Biochemist: The target is malonate decarboxylase acyl carrier protein from Lentisphaerota: MEHLEYEFREAGGETKARQSYVLTGVVASGNLEVLMQPKNLEGGCRFVIDTAAKGFAASWQAVLMDFMARFRPANLLVEINDHAASPAVVSLRLDQAYELLTGK

The starting design is an 84-residue minibinder: SEEFAKELEEAIEELLENVGNDKIKRRLKTAVKVDAKGYLAGEFSDDELIRFFREAMDEIGVPEEDRKKLEELYKKIIEVLKKQ

This is the structural model for those sequences.
Amino acid sequence: MEHLEYEFREAGGETKARQSYVLTGVVASGNLEVLMQPKNLEGGCRFVIDTAAKGFAASWQAVLMDFMARFRPANLLVEINDHAASPAVVSLRLDQAYELLTGK
Amino acid sequence: SEEFAKELEEAIEELLENVGNDKIKRRLKTAVKVDAKGYLAGEFSDDELIRFFREAMDEIGVPEEDRKKLEELYKKIIEVLKKQ
């Protein structure tokens, strides 16, 4: 079990949430659970990750940077419980959660 | 290198040309790129890349009739990645 935290500063981004939080995914092997909610982070975003897999920091950074680049969210707290999902599955779950949160 | 990046981009585009649905195409493009970055960082094996692609197609909802062809094209992407 590994615990990771990533913080991103964002200028000019906006997150227009349509609900107070979103919980998506499943706690099962090869998958993950994402809790995503608005949070006053002075425009920034924070990702808090508990993962069953060790040694994938580069993959986590790549996925999170790609998510930040595509959506440019602001004031977002994301909590992830990961059970060895691939970077592709993590990305898809984040997209799902964000789209549900914002109604997009 | 520029040659590697070009060869990789060409292999990815060949796979995406076989996807008619724009939403599926965009999702597959993201999936392939993020898994490739983890592979190039030394975090995954060749065998894991194939499993990851199958899982991505399941999650995206790629039509069953397209999956065998896309998997064959993905193996070409893996061969390019192995050259690095």

Where do they meet?

Structural biologist: The binder's helices 2 and 3 cover a largely nonpolar target patch comprising Ala62, Val63, Pro87, Ala88 and Leu92. Their connecting loop meets the target's Phe56 through Ser59, where a helix begins. All structures and binding effects here are computed, not measured.

Biochemist: What does the binder mutant K37F/E43V do?

Structural biologist: Lys37, in helix 2, touches the target's Ala62, while the loop's Glu43 hydrogen-bonds to the target backbone at Ala57, Ala58 and Ser59, and to Ser59's side chain. The pair is predicted to impair binding severely. No reliable pose emerges. Valine cannot replace those hydrogen bonds, though either swap could be responsible.

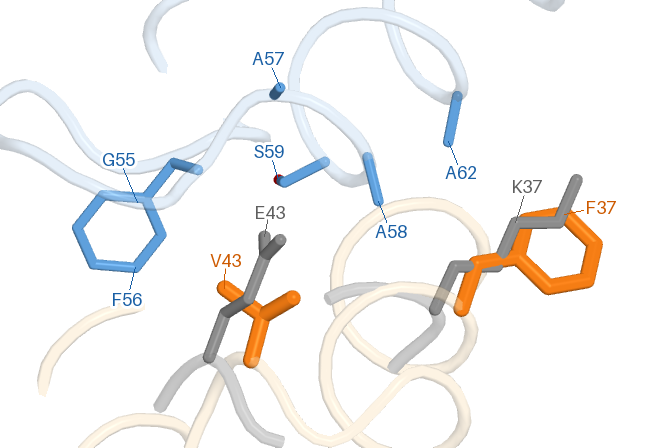
K37F/E43V near target Phe56 through Ser59 and Ala62, with old side chains gray, new ones orange and target residues blue. Here and below, any dashes link polar atoms that lie close in one sampled model; the text counts only contacts that most of the models share.

Biochemist: And E43D alone?

Structural biologist: This keeps the charge facing the target's Ala57 through Ser59. The mutant is far less likely to bind, by the model, and has no dependable placement. Aspartate is one carbon shorter and probably cannot reach the backbone amides exposed at the helix's start.

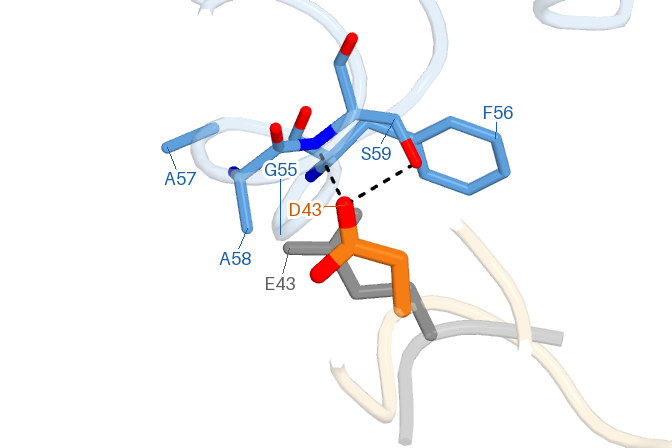
E43D beside target Gly55 through Ser59.

Biochemist: What about V34I?

Structural biologist: Val34, in helix 2, nestles among the target's Val63, Asp66, Pro87 and Ala88. The swap is predicted to destabilize the complex greatly. There is no trustworthy pose to explain why; perhaps the extra methyl group fits poorly in this particular design.

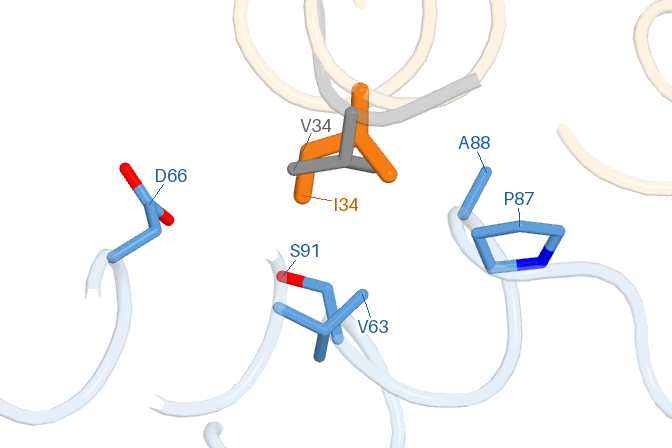
V34I among target Val63, Asp66, Pro87 and Ala88.

Biochemist: How does L28F/F44L fare?

Structural biologist: Leu28, in helix 2, has no consistent target contact; the loop's Phe44 lies against the target's Phe56, Ser59 and Pro87. Predicted binding is badly impaired, leaving the arrangement uncertain. Lost aromatic packing or crowding within the binder could each contribute.

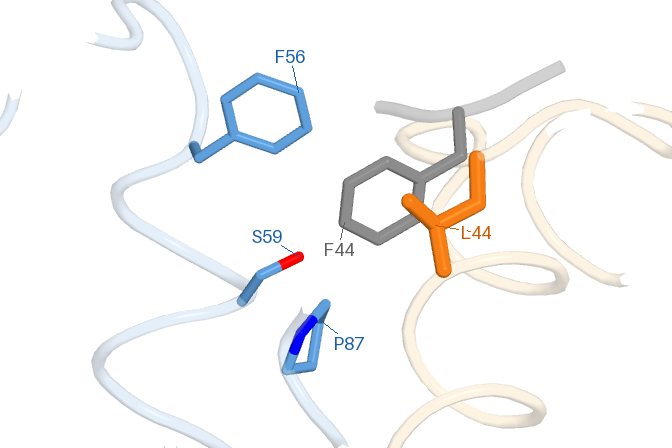
F44L beside target Phe56, Ser59 and Pro87.

Biochemist: And T30S/V34I/D35F, all in helix 2?

Structural biologist: Flanking Val34, Thr30 grazes the target's Asp66, Arg70 and Ser91, and Asp35 hydrogen-bonds to its Ala88 backbone. This mutant is less likely to bind, by the model. Ser30 hydrogen-bonds to target Asp66 and Arg70, Ile34 reaches Ala62, and Phe35 covers Pro87 and Ala88. Losing the backbone bond, and binder Ile60's contact with target Leu92, may outweigh those gains.

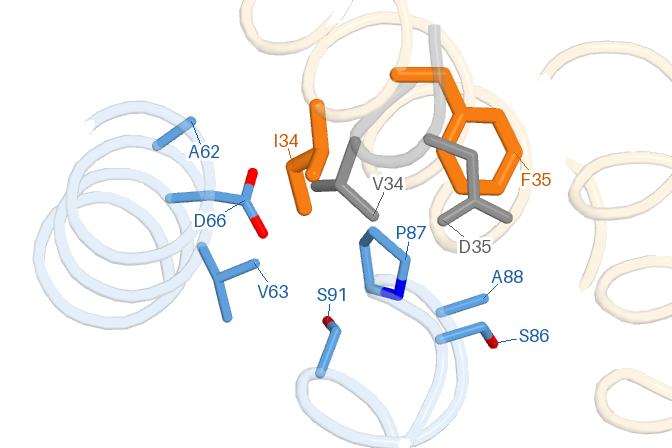
V34I/D35F near target Ala62, Val63, Pro87 and Ala88.

Biochemist: What happens with V34I/I60Y/I77V?

Structural biologist: Val34 occupies the central patch, helix 3's Ile60 touches target Leu92, and helix 4's Ile77 makes no lasting target contact. The combination is predicted to destabilize the complex. Tyr60 hydrogen-bonds to the target's Ala88 backbone, but binder Asp35 loses its bond there and binder Lys37 leaves target Ala62. No single swap can be blamed.

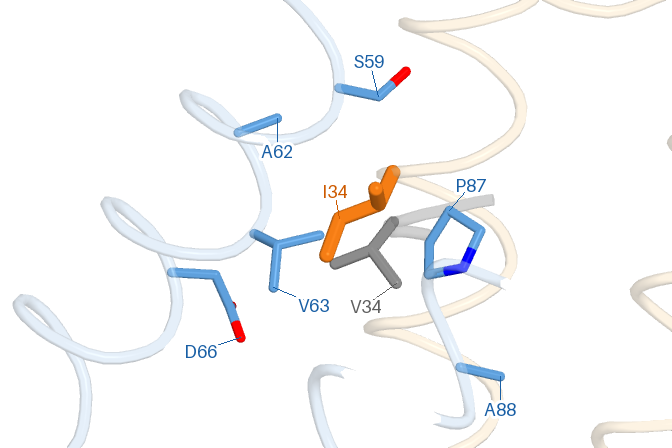
V34I beside target Ala62, Val63, Asp66 and Pro87.

Biochemist: And T30S/K37V/I60Y?

Structural biologist: Still in the starting design, Thr30 skims target Asp66, while Lys37 and Ile60 touch target Ala62 and Leu92, respectively. These swaps are predicted to improve binding, and the mutant becomes the current lead. Ser30 hydrogen-bonds to Asp66, Val37 retains Ala62, and Tyr60 keeps Leu92 while bonding to the target's Ala88 backbone. Binder Glu55 also gains a bond to target Ser86. Together these may offset losses, including binder Arg27's salt bridge to target Glu99.

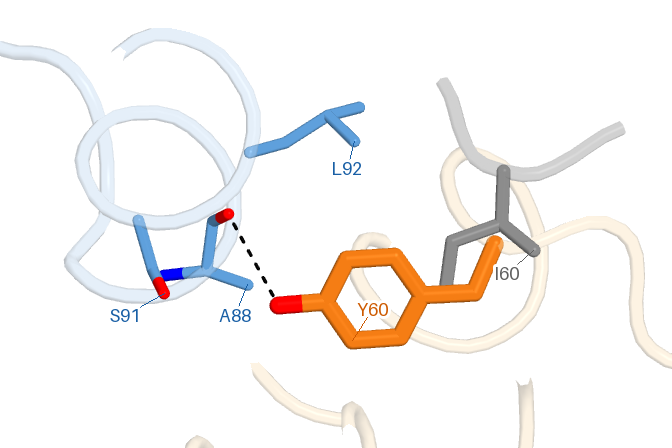
I60Y beside target Ala88, Ser91 and Leu92.

Biochemist: From there, what does E55D/A56V/E59R do?

Structural biologist: Along helix 3, Glu55 bonds to target Ser86, Ala56 brushes target Ala88, and Glu59 rests on target Val89. The complex is predicted to be strongly destabilized. The shorter Asp55 loses the bond, Val56 adds little, and Arg59 bonds to the target's Gly30 backbone but approaches its Arg93. Charge repulsion plausibly contributes.

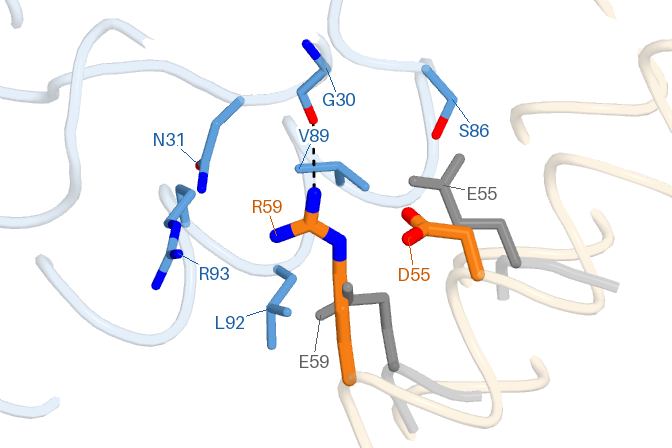
E55D/E59R near target Gly30, Ser86, Val89 and Arg93.

Biochemist: What about V34I on the current lead?

Structural biologist: Here Val34 touches the target's Ala62, Val63 and Pro87. The swap is predicted to stabilize the complex and is carried forward. Ile34 keeps those partners and adds target Asp66, while binder Ala31 meets target Ala88. Given its opposite effect in the starting design, the three inherited swaps probably alter the fit enough to accommodate isoleucine.

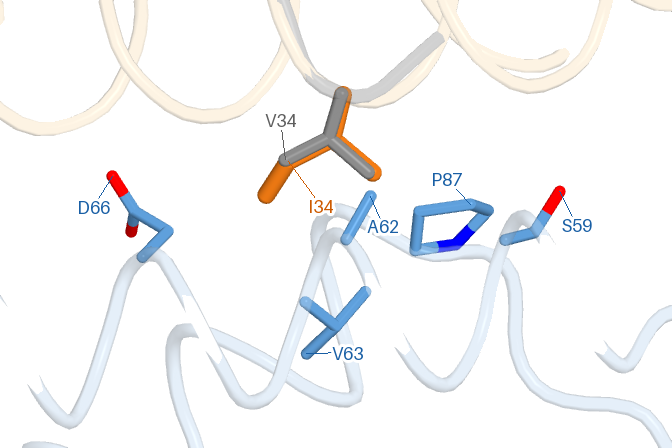
V34I among target Ala62, Val63, Asp66 and Pro87.

Biochemist: How about S30Q/F44T/Y60V?

Structural biologist: Ser30 now bonds to target Asp66 and Arg70, Phe44 covers target Phe56 and Pro87, and Tyr60 engages target Ala88 and Leu92. Predicted binding is essentially unchanged, so the current lead stays. Gln30 bonds instead to target Ser91 and Asp95, Thr44 makes only glancing contact, and Val60 keeps Leu92. Binder Asp35 regains its Ala88 bond, so new hydrogen bonds may compensate for lost packing.

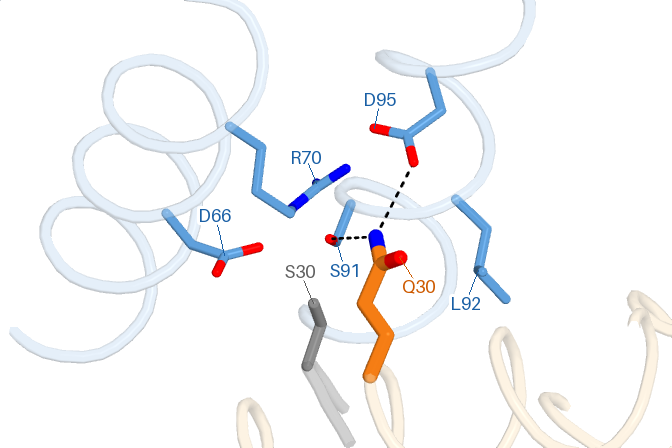
S30Q near target Asp66, Arg70, Ser91 and Asp95.

Biochemist: And V37K/Y60I/K68E?

Structural biologist: Val37 touches target Ala62, Tyr60 bonds to target Ala88, and helix 4's Lys68 has no regular target partner. By the model, this mutant is much less likely to bind. Lys37 still reaches Ala62, but neither Ile60 nor Glu68 holds a target contact. Losing tyrosine's interactions may matter, although that swap is not isolated.

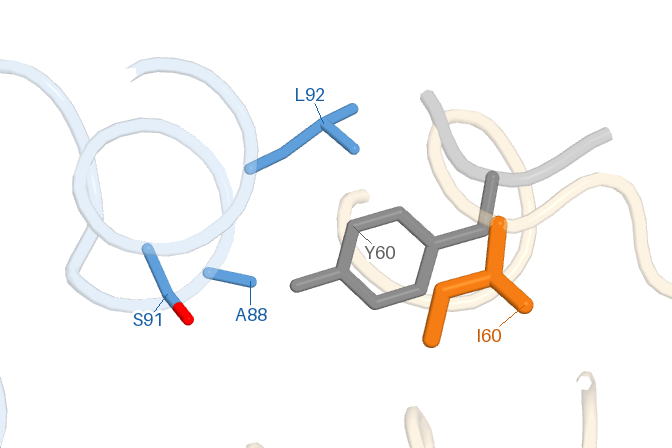
Y60I beside target Ala88, Ser91 and Leu92.

Biochemist: What does E43P do?

Structural biologist: Glu43 still bonds to the target backbone from Ala57 to Ser59. Proline is predicted to impair binding drastically, and no convincing complex forms. It has no carboxylate to cap that helix and may also distort the binder's loop.

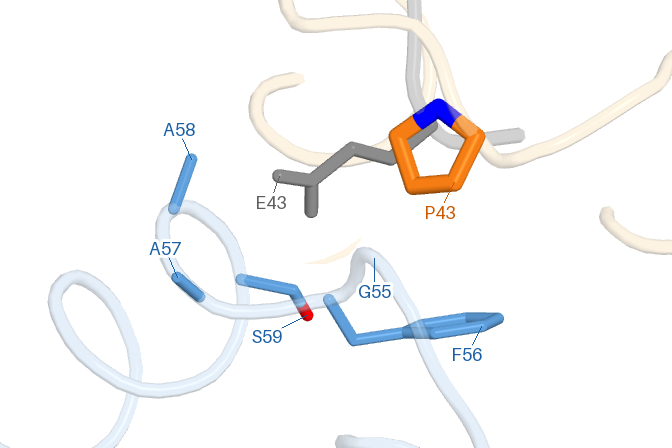
E43P beside target Gly55 through Ser59.

Biochemist: And E59A?

Structural biologist: Glu59 lies on the target's Val89, near its Arg93. The swap is predicted to destabilize the complex. Ala59 only brushes target Leu92, which binder Arg27 and Tyr60 both release. Glutamate's length and charge probably help seat this edge.

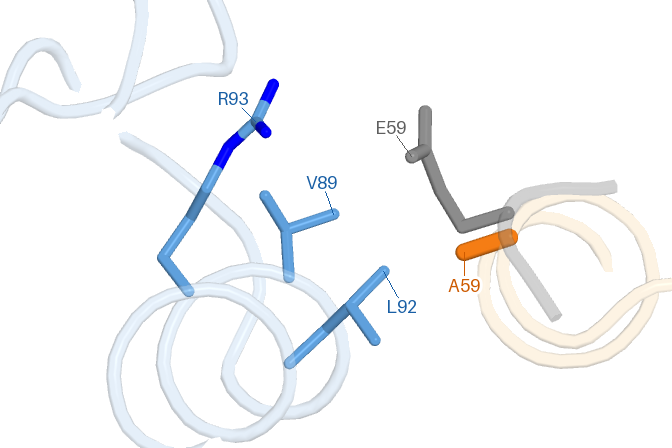
E59A near target Val89, Leu92 and Arg93.

Biochemist: What about Y60M?

Structural biologist: Tyr60 rests against target Ala88 and Leu92, bonding to the former's backbone. The mutant is far less likely to bind, by the model, and its pose is unresolved. Methionine lacks both ring and hydroxyl, which this design apparently depends on; valine is tolerated, but is seen only alongside other swaps.

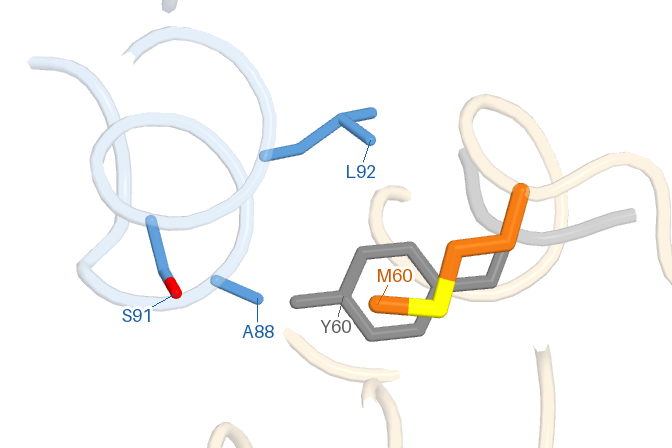
Y60M beside target Ala88, Ser91 and Leu92.

Biochemist: How does I34L/V37D/F44M fare?

Structural biologist: Ile34 and Val37 share target Ala62, while Ile34 and Phe44 share target Pro87. The trio is predicted to destabilize the complex severely, with no credible pose. Altered branching, a charge against nonpolar surface and a missing ring are all possible causes.

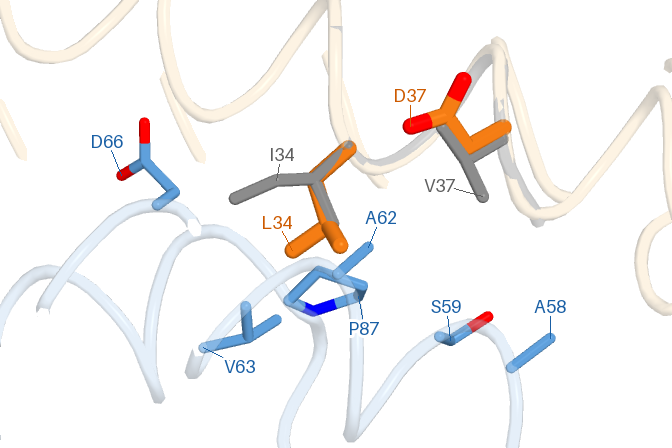
I34L/V37D overlaid on the earlier design's pose, near target Ala62, Val63, Asp66 and Pro87.

Biochemist: And D35F/F52M?

Structural biologist: Asp35 touches target Pro87; Phe52, in helix 3, touches target Ser86 and Pro87. The pair is predicted to improve binding and joins the current lead. Phe35 spans target Pro87 and Ala88, while Met52 keeps Ser86. A ring probably suits that nonpolar surface better than a carboxylate, and flexible methionine may make room, but their contributions cannot be separated.

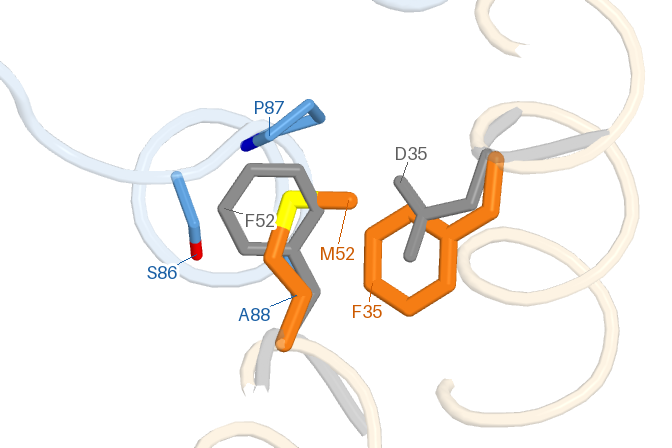
D35F/F52M beside target Ser86, Pro87 and Ala88.

Biochemist: Which design is best overall?

Structural biologist: The one carrying T30S/V34I/D35F/K37V/F52M/I60Y, which by the model is far more likely to bind than the starting design: SEEFAKELEEAIEELLENVGNDKIKRRLKSAVKIFAVGYLAGEFSDDELIRMFREAMDEYGVPEEDRKKLEELYKKIIEVLKKQ

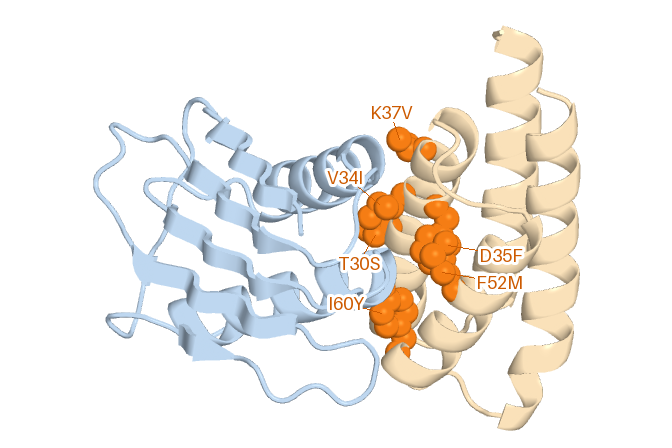
The final complex, with the target pale blue, the binder pale orange and side chains that differ from the start as orange spheres.

Biochemist: So what does this target want from a binder?

Structural biologist: The predictions favor glutamate at binder position 43, capping the target helix at Ala57 through Ser59. They favor nonpolar packing in the middle, with binder Ile34, Phe35, Val37 and Phe44 covering target Phe56, Ala62, Val63, Pro87 and Ala88, and binder Met52 alongside. Tyrosine at position 60 combines packing with a backbone hydrogen bond. Around the rim, binder Ser30 pairs with target Asp66 and Arg70, binder Glu55 with target Ser86, and binder Glu59 with target Arg93.

They argue against shortening or removing the carboxylate side chain at 43, trimming 59 to alanine, putting methionine at 60 and, more tentatively, placing positive charge near target Arg93. Bulk at 34 depends on context, so isoleucine is favored only when the surrounding swaps suit it.